Researcher: The target is a HEAT repeat domain-containing protein from Caldithrix abyssi: MLHSKYRRLFVSTLLLLSFFAFGFAGDKANAKWAKFSEQLVKAVKSPNTGVRASAIQHMIRYYDSLDVYAARYDLMDLFLKSDNPGMRRLSLVAMHKINSRFDMGYLQLHYPYEKDNSIKSQIAAVLHDTGRYVPRH

The starting design is an 84-residue minibinder: MMDEEDLEELLEWGLKVAGNNEKLKKIVEKIMEILKKAESDKTKLKIIEAMIDFLKAVADGKGNPEEAIKKVKKKVKSILEKAK

Modelled complex:
């Protein structure tokens, strides 16, 4: 039964300990994040749409701790082939986070042919944010 | 526009998937040459999609690599014929 003051201090200390533990126990912490990354990269290939969406959401949320660069082609595939606009937008967010040269170049080529106005606007914003020319059309 | 540097990652992945298989290496390099010479963005998009499908099929270990080579050759040939 802690005062709110001690709860805030406890949370702050926990965050600092997580930071130092992550840095000092780098091999173990890196191994856990690497395993999680491998699991997420596999999960985006799942035939289950919910599993794919969850994997992409975790890639976005924990991106700074993950190495999911290998997913860039599967994310492009989901963006291109999915008939669910939510999945397409979610894939695009992850592609933006990864910021691979391939995905950004692909989005440049694709942009004039994108028929969903909301997604087309999102592509333009991603290209602008990553320093790429937005094609006219 | 997608340039040669953007395509270098795709080539690197293709060569990694091909490994020591010389037939796969030759197909990867040939498709990349065709892609670099494609004049229309629409043709480039279609060839990239065919290449990604090919590399995923080989990497997943599904089926015979020779069958994957046959399929991607047929697909790229069809894409180029329609571009004329």
């Amino acid at each position: 039964m802690l005062h709110s003051k001690y709860r805030r201090l406890f949370v702050s200390t926990l965050l600092l300990l997580s930071f130092f533990a992550f840095g000092f126990a780098g091999d173990k912490a890196n191994a856990k994040w690497a395993k999680f990354s491998e699991q997420l990269v596999k999960a985006v290939k799942s035939p289950n749409t919910g599993v794919r969406a969850s994997a992409i959401q975790h890639m976005i949320r924990y991106y700074d701790s993950l190495d999911v660069y290998a997913a860039r082609y599967d994310l492009m595939d989901l963006f291109l082939k999915s008939d669910n606009p939510g999945m397409r937008r979610l894939s695009l967010v992850a592609m933006h986070k990864i910021n691979s040269r391939f995905d950004m170049g692909y989005l440049q080529l694709h942009y004039p042919y994108e028929k969903d106005n909301s997604i087309k606007s999102q592509i333009a914003a991603v290209l602008h944010d990553t320093g790429r020319y937005v094609p006219r059309h | 526009m997608m340039d040669e540097e953007d395509l270098e990652e795709l080539l690197e992945w293709g060569l990694k998937v091909a490994g020591n298989n010389e037939k796969l290496k030759k197909i990867v390099e040939k498709i990349m040459e065709i892609l670099k010479k494609a004049e229309s963005d629409k043709t480039k998009l279609k060839i990239i999609e065919a290449m990604i499908d090919f590399l995923k099929a080989v990497a997943d270990g599904k089926g015979n690599p020779e069958e994957a080579i046959k399929k991607v050759k047929k697909k790229v040939k069809s894409i180029l014929e329609k571009a004329k």

Where do they meet?

Modeller: Binder helices 1 and 3 lie against a mostly helical surface. There the target offers an aromatic and hydrophobic patch, including Y73, F102, Y106, L109 and Y113, bordered by basic R72, R101 and R132 and acidic D74 and D77. Every structure and binding outcome here is computed, and none is measured.

Researcher: Take M1S+E5K+L24V+K56R. Binder M1 grazes target Q108, E5 pairs with target R101, L24 has no stable contact, and K56 bridges target D74 and D77. Is this an improvement?

Modeller: No, it's predicted to be on par, so the start remains the working design. K5 loses the salt bridge but still rests against R101, while R56 keeps both acidic partners. Individual effects could be small or could cancel.

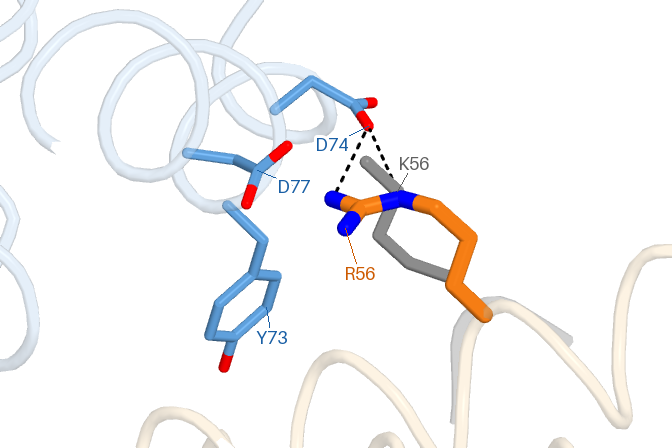
K56R beside target Y73, D74 and D77, with the old side chain gray, the new one orange and target residues blue. These views use one predicted model apiece and draw its polar contacts as dashes; the text goes by what most predictions agree on, which may be fewer bonds.

Researcher: In I48Q+D53V, I48 sits against target F102, and D53 pairs with target K81 near D77. What happens to complex formation?

Modeller: It's predicted to be strongly disfavoured, with no reliable placement of the binder. Putting a polar amide against an aromatic ring and removing a salt bridge could both contribute.

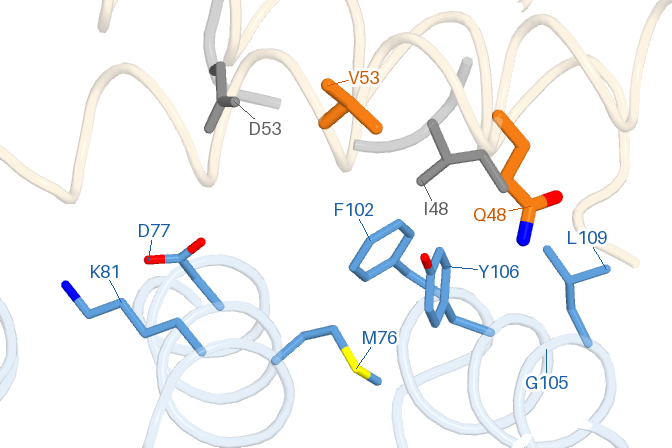
I48Q and D53V near target D77, K81 and F102.

Researcher: Is K56R alone, at the lysine bridging target D74 and D77, likely to strengthen binding?

Modeller: No, it's predicted to weaken it. Arginine keeps both bridges and binder I48 gains contact with target Y106, so the contacts don't explain the decline.

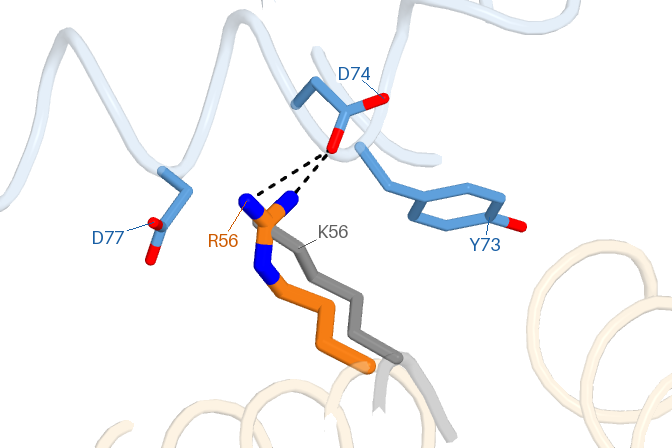
K56R with target Y73, D74 and D77.

Researcher: M2S+K56A changes that lysine and M2, which lies across target F102, G105, Y106 and L109. Does it sacrifice binding strength?

Modeller: Yes, a great deal in the prediction, and no dependable pose emerges. The short replacements probably give up both hydrophobic cover and charge pairing, though their shares can't be separated.

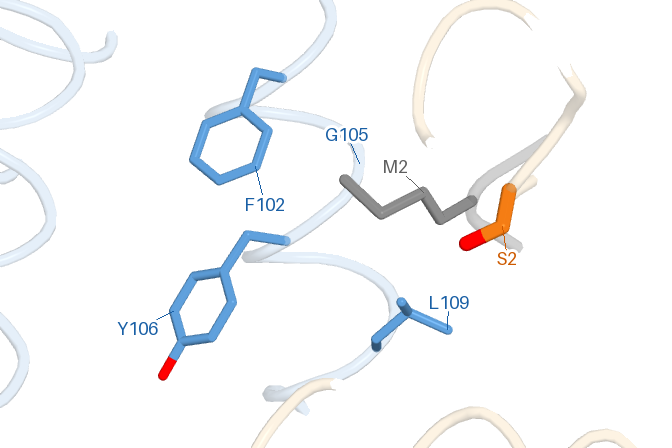
M2S with target F102, G105, Y106 and L109.

Researcher: In K42A+K56T, K42 leans on target Y113 and K56 holds the two aspartates. Is this variant worse at binding?

Modeller: Yes, it's predicted to be worse. A42 still touches Y113 and adds a hydrogen bond involving the backbone, but T56 only brushes D74. The lost salt bridges are the likelier cause.

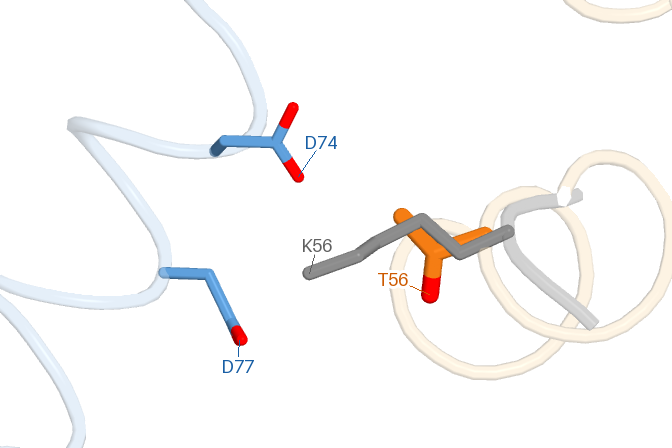
K56T with target D74 and D77.

Researcher: Binder L45 nestles among target Y106, L109, H110 and Y113. How does L45V look?

Modeller: Poor; predicted binding deteriorates sharply. Valine retains only L109. It is still hydrophobic but one carbon shorter, which suggests this pocket needs leucine's reach and shape.

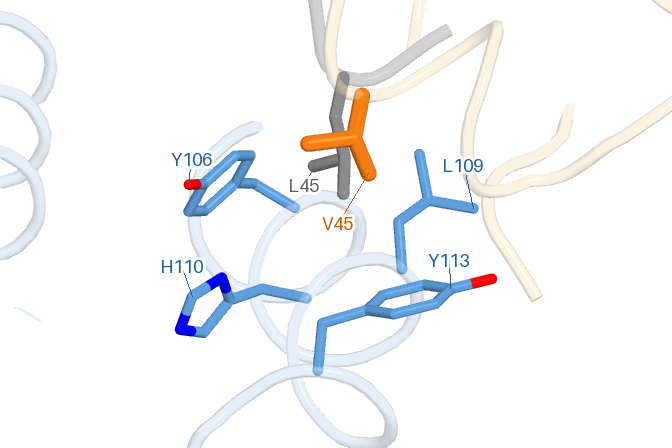
L45V with target Y106, L109, H110 and Y113.

Researcher: Consider E9K+D41E+K44E+L45V. E9 pairs with target R72 and hydrogen-bonds to Y69 and Y73. D41 and, faintly, K44 touch target L109, and L45 fills its pocket. Is this an improvement?

Modeller: No, it's a large predicted step backward, without a trustworthy pose. L45V is already costly alone, and a lysine facing target R72 may add repulsion.

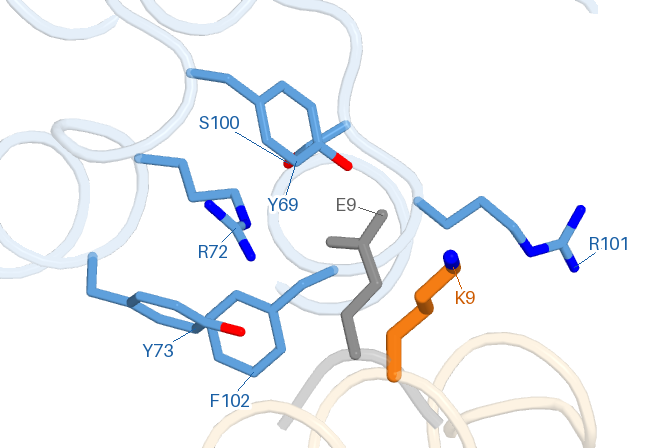
E9K near target Y69, R72 and Y73, with the variant laid onto the earlier design's pose.

Researcher: What do you predict for complex formation with D41G alone, where the aspartate rests on target L109?

Modeller: It's predicted to be favoured, and this becomes the working design. G41 only skims target L109 and Y113, but binder K42 gains a backbone hydrogen bond with Y113, and M1 reaches target Y133. Removing a charge beside a hydrophobic surface may let the helix settle more comfortably.

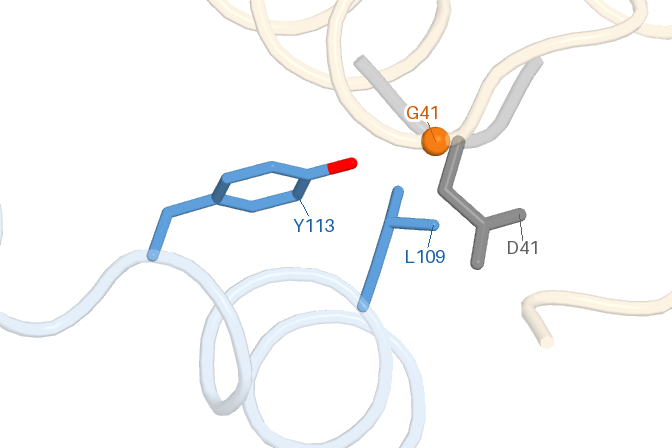
D41G with target L109 and Y113.

Researcher: With G41 in place, K56 still pairs with target D74 and D77. Is K56R likely to strengthen binding here?

Modeller: No, the model says it weakens it. R56 keeps the bridges and adds a hydrogen bond to the backbone of target Y73, while binder M1 loses Y133. Extra local contacts need not improve the whole complex.

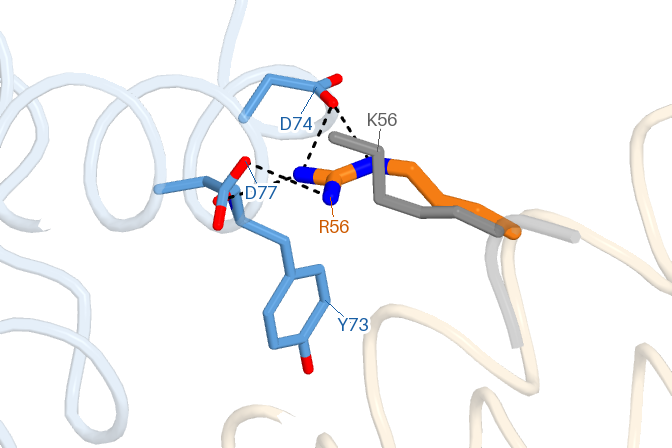
K56R in the G41 design, with target Y73, D74 and D77.

Researcher: E49N+K56R changes the same lysine plus E49, which lies against target L80. Does it sacrifice strength?

Modeller: Yes, predicted strength falls. N49 trades L80 for packing and a hydrogen bond with target Y106, and R56 keeps its bridges. K56R alone also does worse in this design, so I can't blame the asparagine.

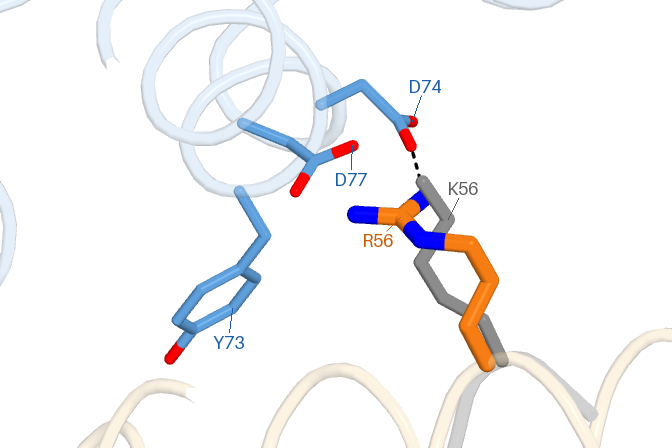
K56R in the E49N+K56R variant, with target Y73, D74 and D77.

Researcher: In M1S+A59R, M1 touches target Y133 and A59 has no lasting contact. Is this worse than the working design?

Modeller: No, it's predicted to be better, and both mutations carry forward. S1 makes a backbone hydrogen bond with target Q108. R59 forms a salt bridge with target D74, despite the target's positive K45 nearby, and binder E9 gains contacts with target F102. Either new attachment could account for the gain.

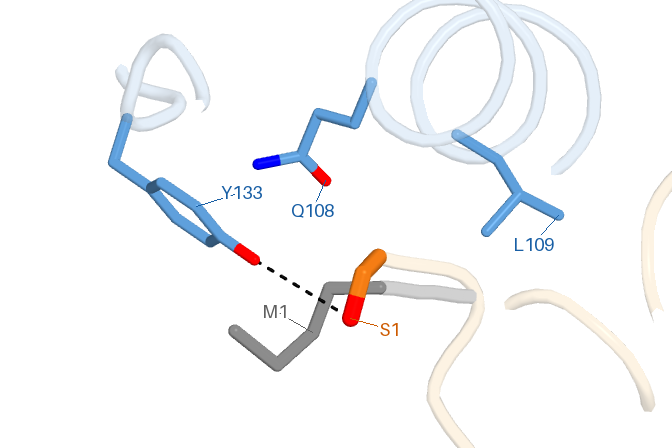
M1S with target Q108, L109 and Y133.

Researcher: How does M2Y+D3E+E5Q+R59E look? M2 covers target F102, G105 and Y106, D3 and E5 pair with target R101, and R59 with target D74.

Modeller: Poor; modelled binding deteriorates greatly. Y2, E3 and E59 find no stable partners, and Q5 touches R101 without a salt bridge. Losing hydrophobic cover and charge pairs together probably loosens both ends of the interface.

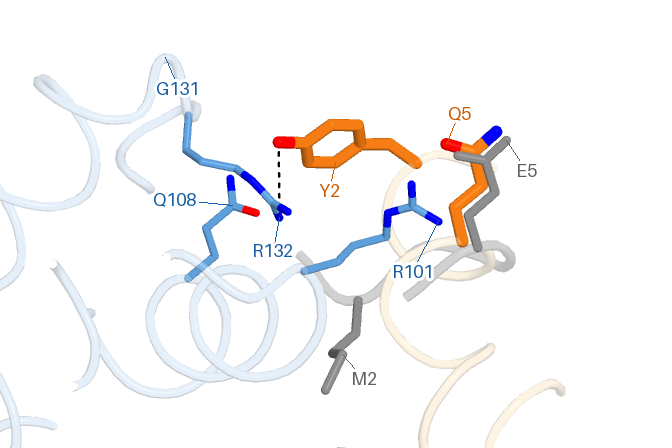
M2Y and E5Q near target R101, Q108 and R132, with the old binder laid onto the new pose.

Researcher: With R59 present, K56 bridges target D74 and D77 and lies against the latter. Is K56R an improvement now?

Modeller: No, it's predicted to be on par. Arginine preserves those contacts but approaches the target's positive K81, and binder S1 loses its hydrogen bond. The effect of this swap seems to depend on the surrounding sequence.

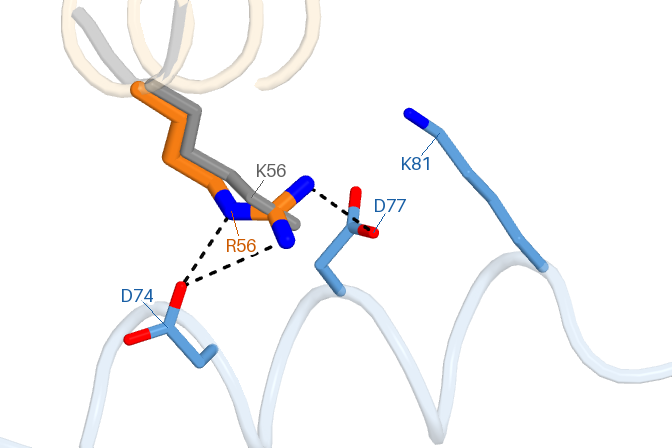
K56R with target D74, D77 and K81.

Researcher: Binder E9 pairs with target R72 and hydrogen-bonds to Y69, Y73 and the F102 backbone. What does E9W do to complex formation?

Modeller: It's predicted to be strongly disfavoured. Tryptophan keeps only contact with F102, and binder S1, M2 and D3 also lose contacts. Despite the aromatic neighbours, this spot appears to need a carboxylate's charge and hydrogen bonding.

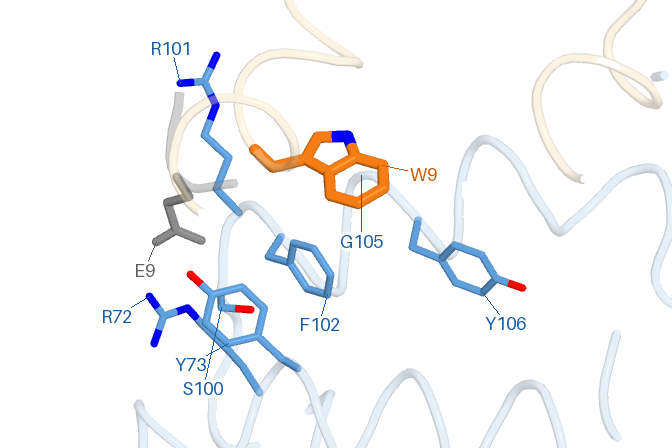
E9W with target R72, Y73, R101 and F102.

Researcher: Is M2L+D6W+D53L+D60N likely to strengthen binding? M2 covers the target's F102 patch, D6 pairs with target R101 and R132, D53 pairs with target K81, and D60 grazes target K45.

Modeller: No, it's expected to weaken it greatly. W6 spreads over target R101, F102, G105, Y106 and L109, but L2 touches only L109, L53 hardly meets K81, and N60 has no stable partner. The new packing apparently cannot repay the lost salt bridges and methionine contacts.

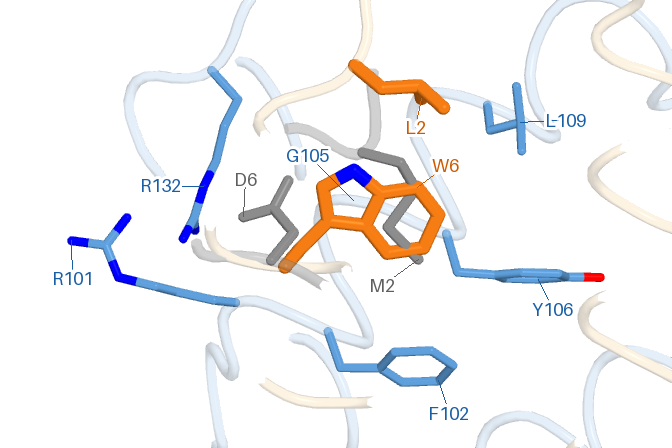
D6W and M2L with target R101, F102, Y106, L109 and R132.

Researcher: Does E49N alone, at the glutamate against target L80, sacrifice strength?

Modeller: No, predicted strength is preserved, and the working design stays as it is. N49 keeps L80 and hydrogen-bonds to target Y106, which binder I48 now touches too. Binder K42 loses its hydrogen bond and I52 its contact with target D77, so gains and losses may balance.

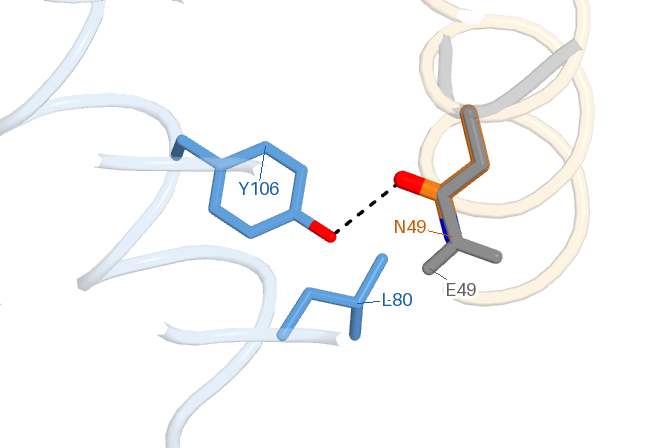
E49N with target L80 and Y106.

Researcher: In D6E+E9R+L10V+L45N, D6 pairs with target R101 and R132, E9 with target R72, L10 touches target F102, and L45 occupies the pocket by target Y106. Is it worse at binding?

Modeller: Yes, far worse by prediction, and the pose is unreliable. It alters both E9 and L45, each sensitive alone. Charge reversal beside R72 and a polar group in the pocket are plausible causes.

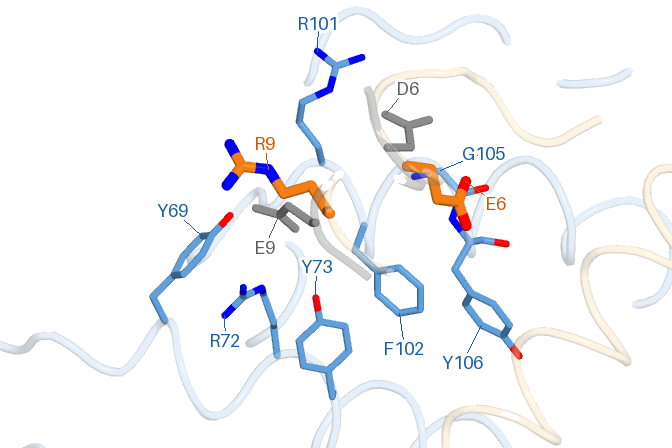
E9R and D6E near target R72, R101 and F102, with the variant laid onto the earlier design's pose.

Researcher: How does W13F+K42L+E49N+K56R look? On the target, W13 touches Y73, K42 meets Y113, E49 meets L80, and K56 bridges D74 and D77.

Modeller: Promising: predicted binding improves, and all four carry forward. F13 and L42 keep their partners, N49 adds target Y106, and R56 lies against both aspartates while bridging them. Binder D60 gains a salt bridge with target K45, though it also nears D74. E49N and K56R are each neutral alone in the preceding design, so the gain may come from F13, L42 or the combination.

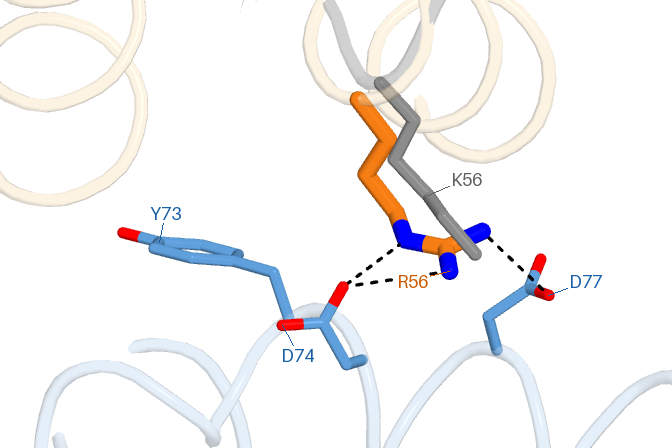
K56R in the W13F+K42L+E49N+K56R variant, with target Y73, D74 and D77.

Researcher: Which design is best overall?

Modeller: That one, carrying M1S+W13F+D41G+K42L+E49N+K56R+A59R. It has a confidently modelled interface and is predicted to bind far better than the start: SMDEEDLEELLEFGLKVAGNNEKLKKIVEKIMEILKKAESGLTKLKIINAMIDFLRAVRDGKGNPEEAIKKVKKKVKSILEKAK

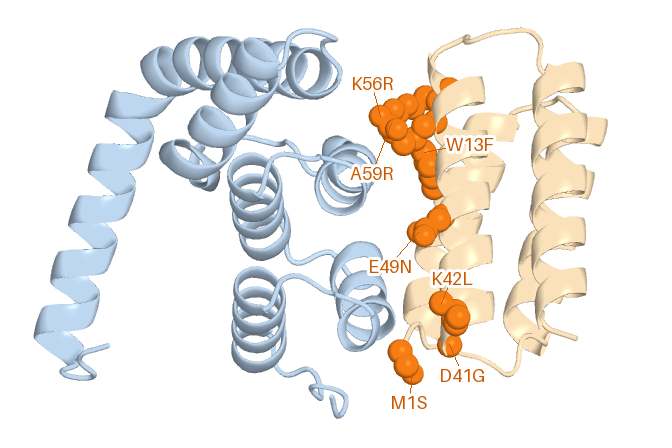
The whole final complex, with the target pale blue, the binder pale orange and side chains that differ from the start as orange spheres.

Researcher: What does this target want from a binder?

Modeller: The predictions favour a hydrophobic centre edged with matched charges. Single mutations make the clearest case for leucine at binder position 45, among target Y106, L109, H110 and Y113, and glutamate at 9, facing target R72 and Y69. They also favour glycine over aspartate at 41.

With less direct evidence, they favour hydrophobic binder residues M2, L10, I48 and I52 around target F102, and an aromatic at 13 against target Y73. Acids at binder 3, 5 and 6 suit target R101, with D6 also reaching R132, and binder D53 suits target K81. Long positive side chains at 56 and 59 suit the target's D74 and D77 patch, though arginine at 56 never beats lysine on its own.

The changes to avoid, by these predictions, are shortening L45, putting bulk or positive charge at 9, stripping the charge from 56, and trading salt bridges for hydrophobic surface just because it adds contact.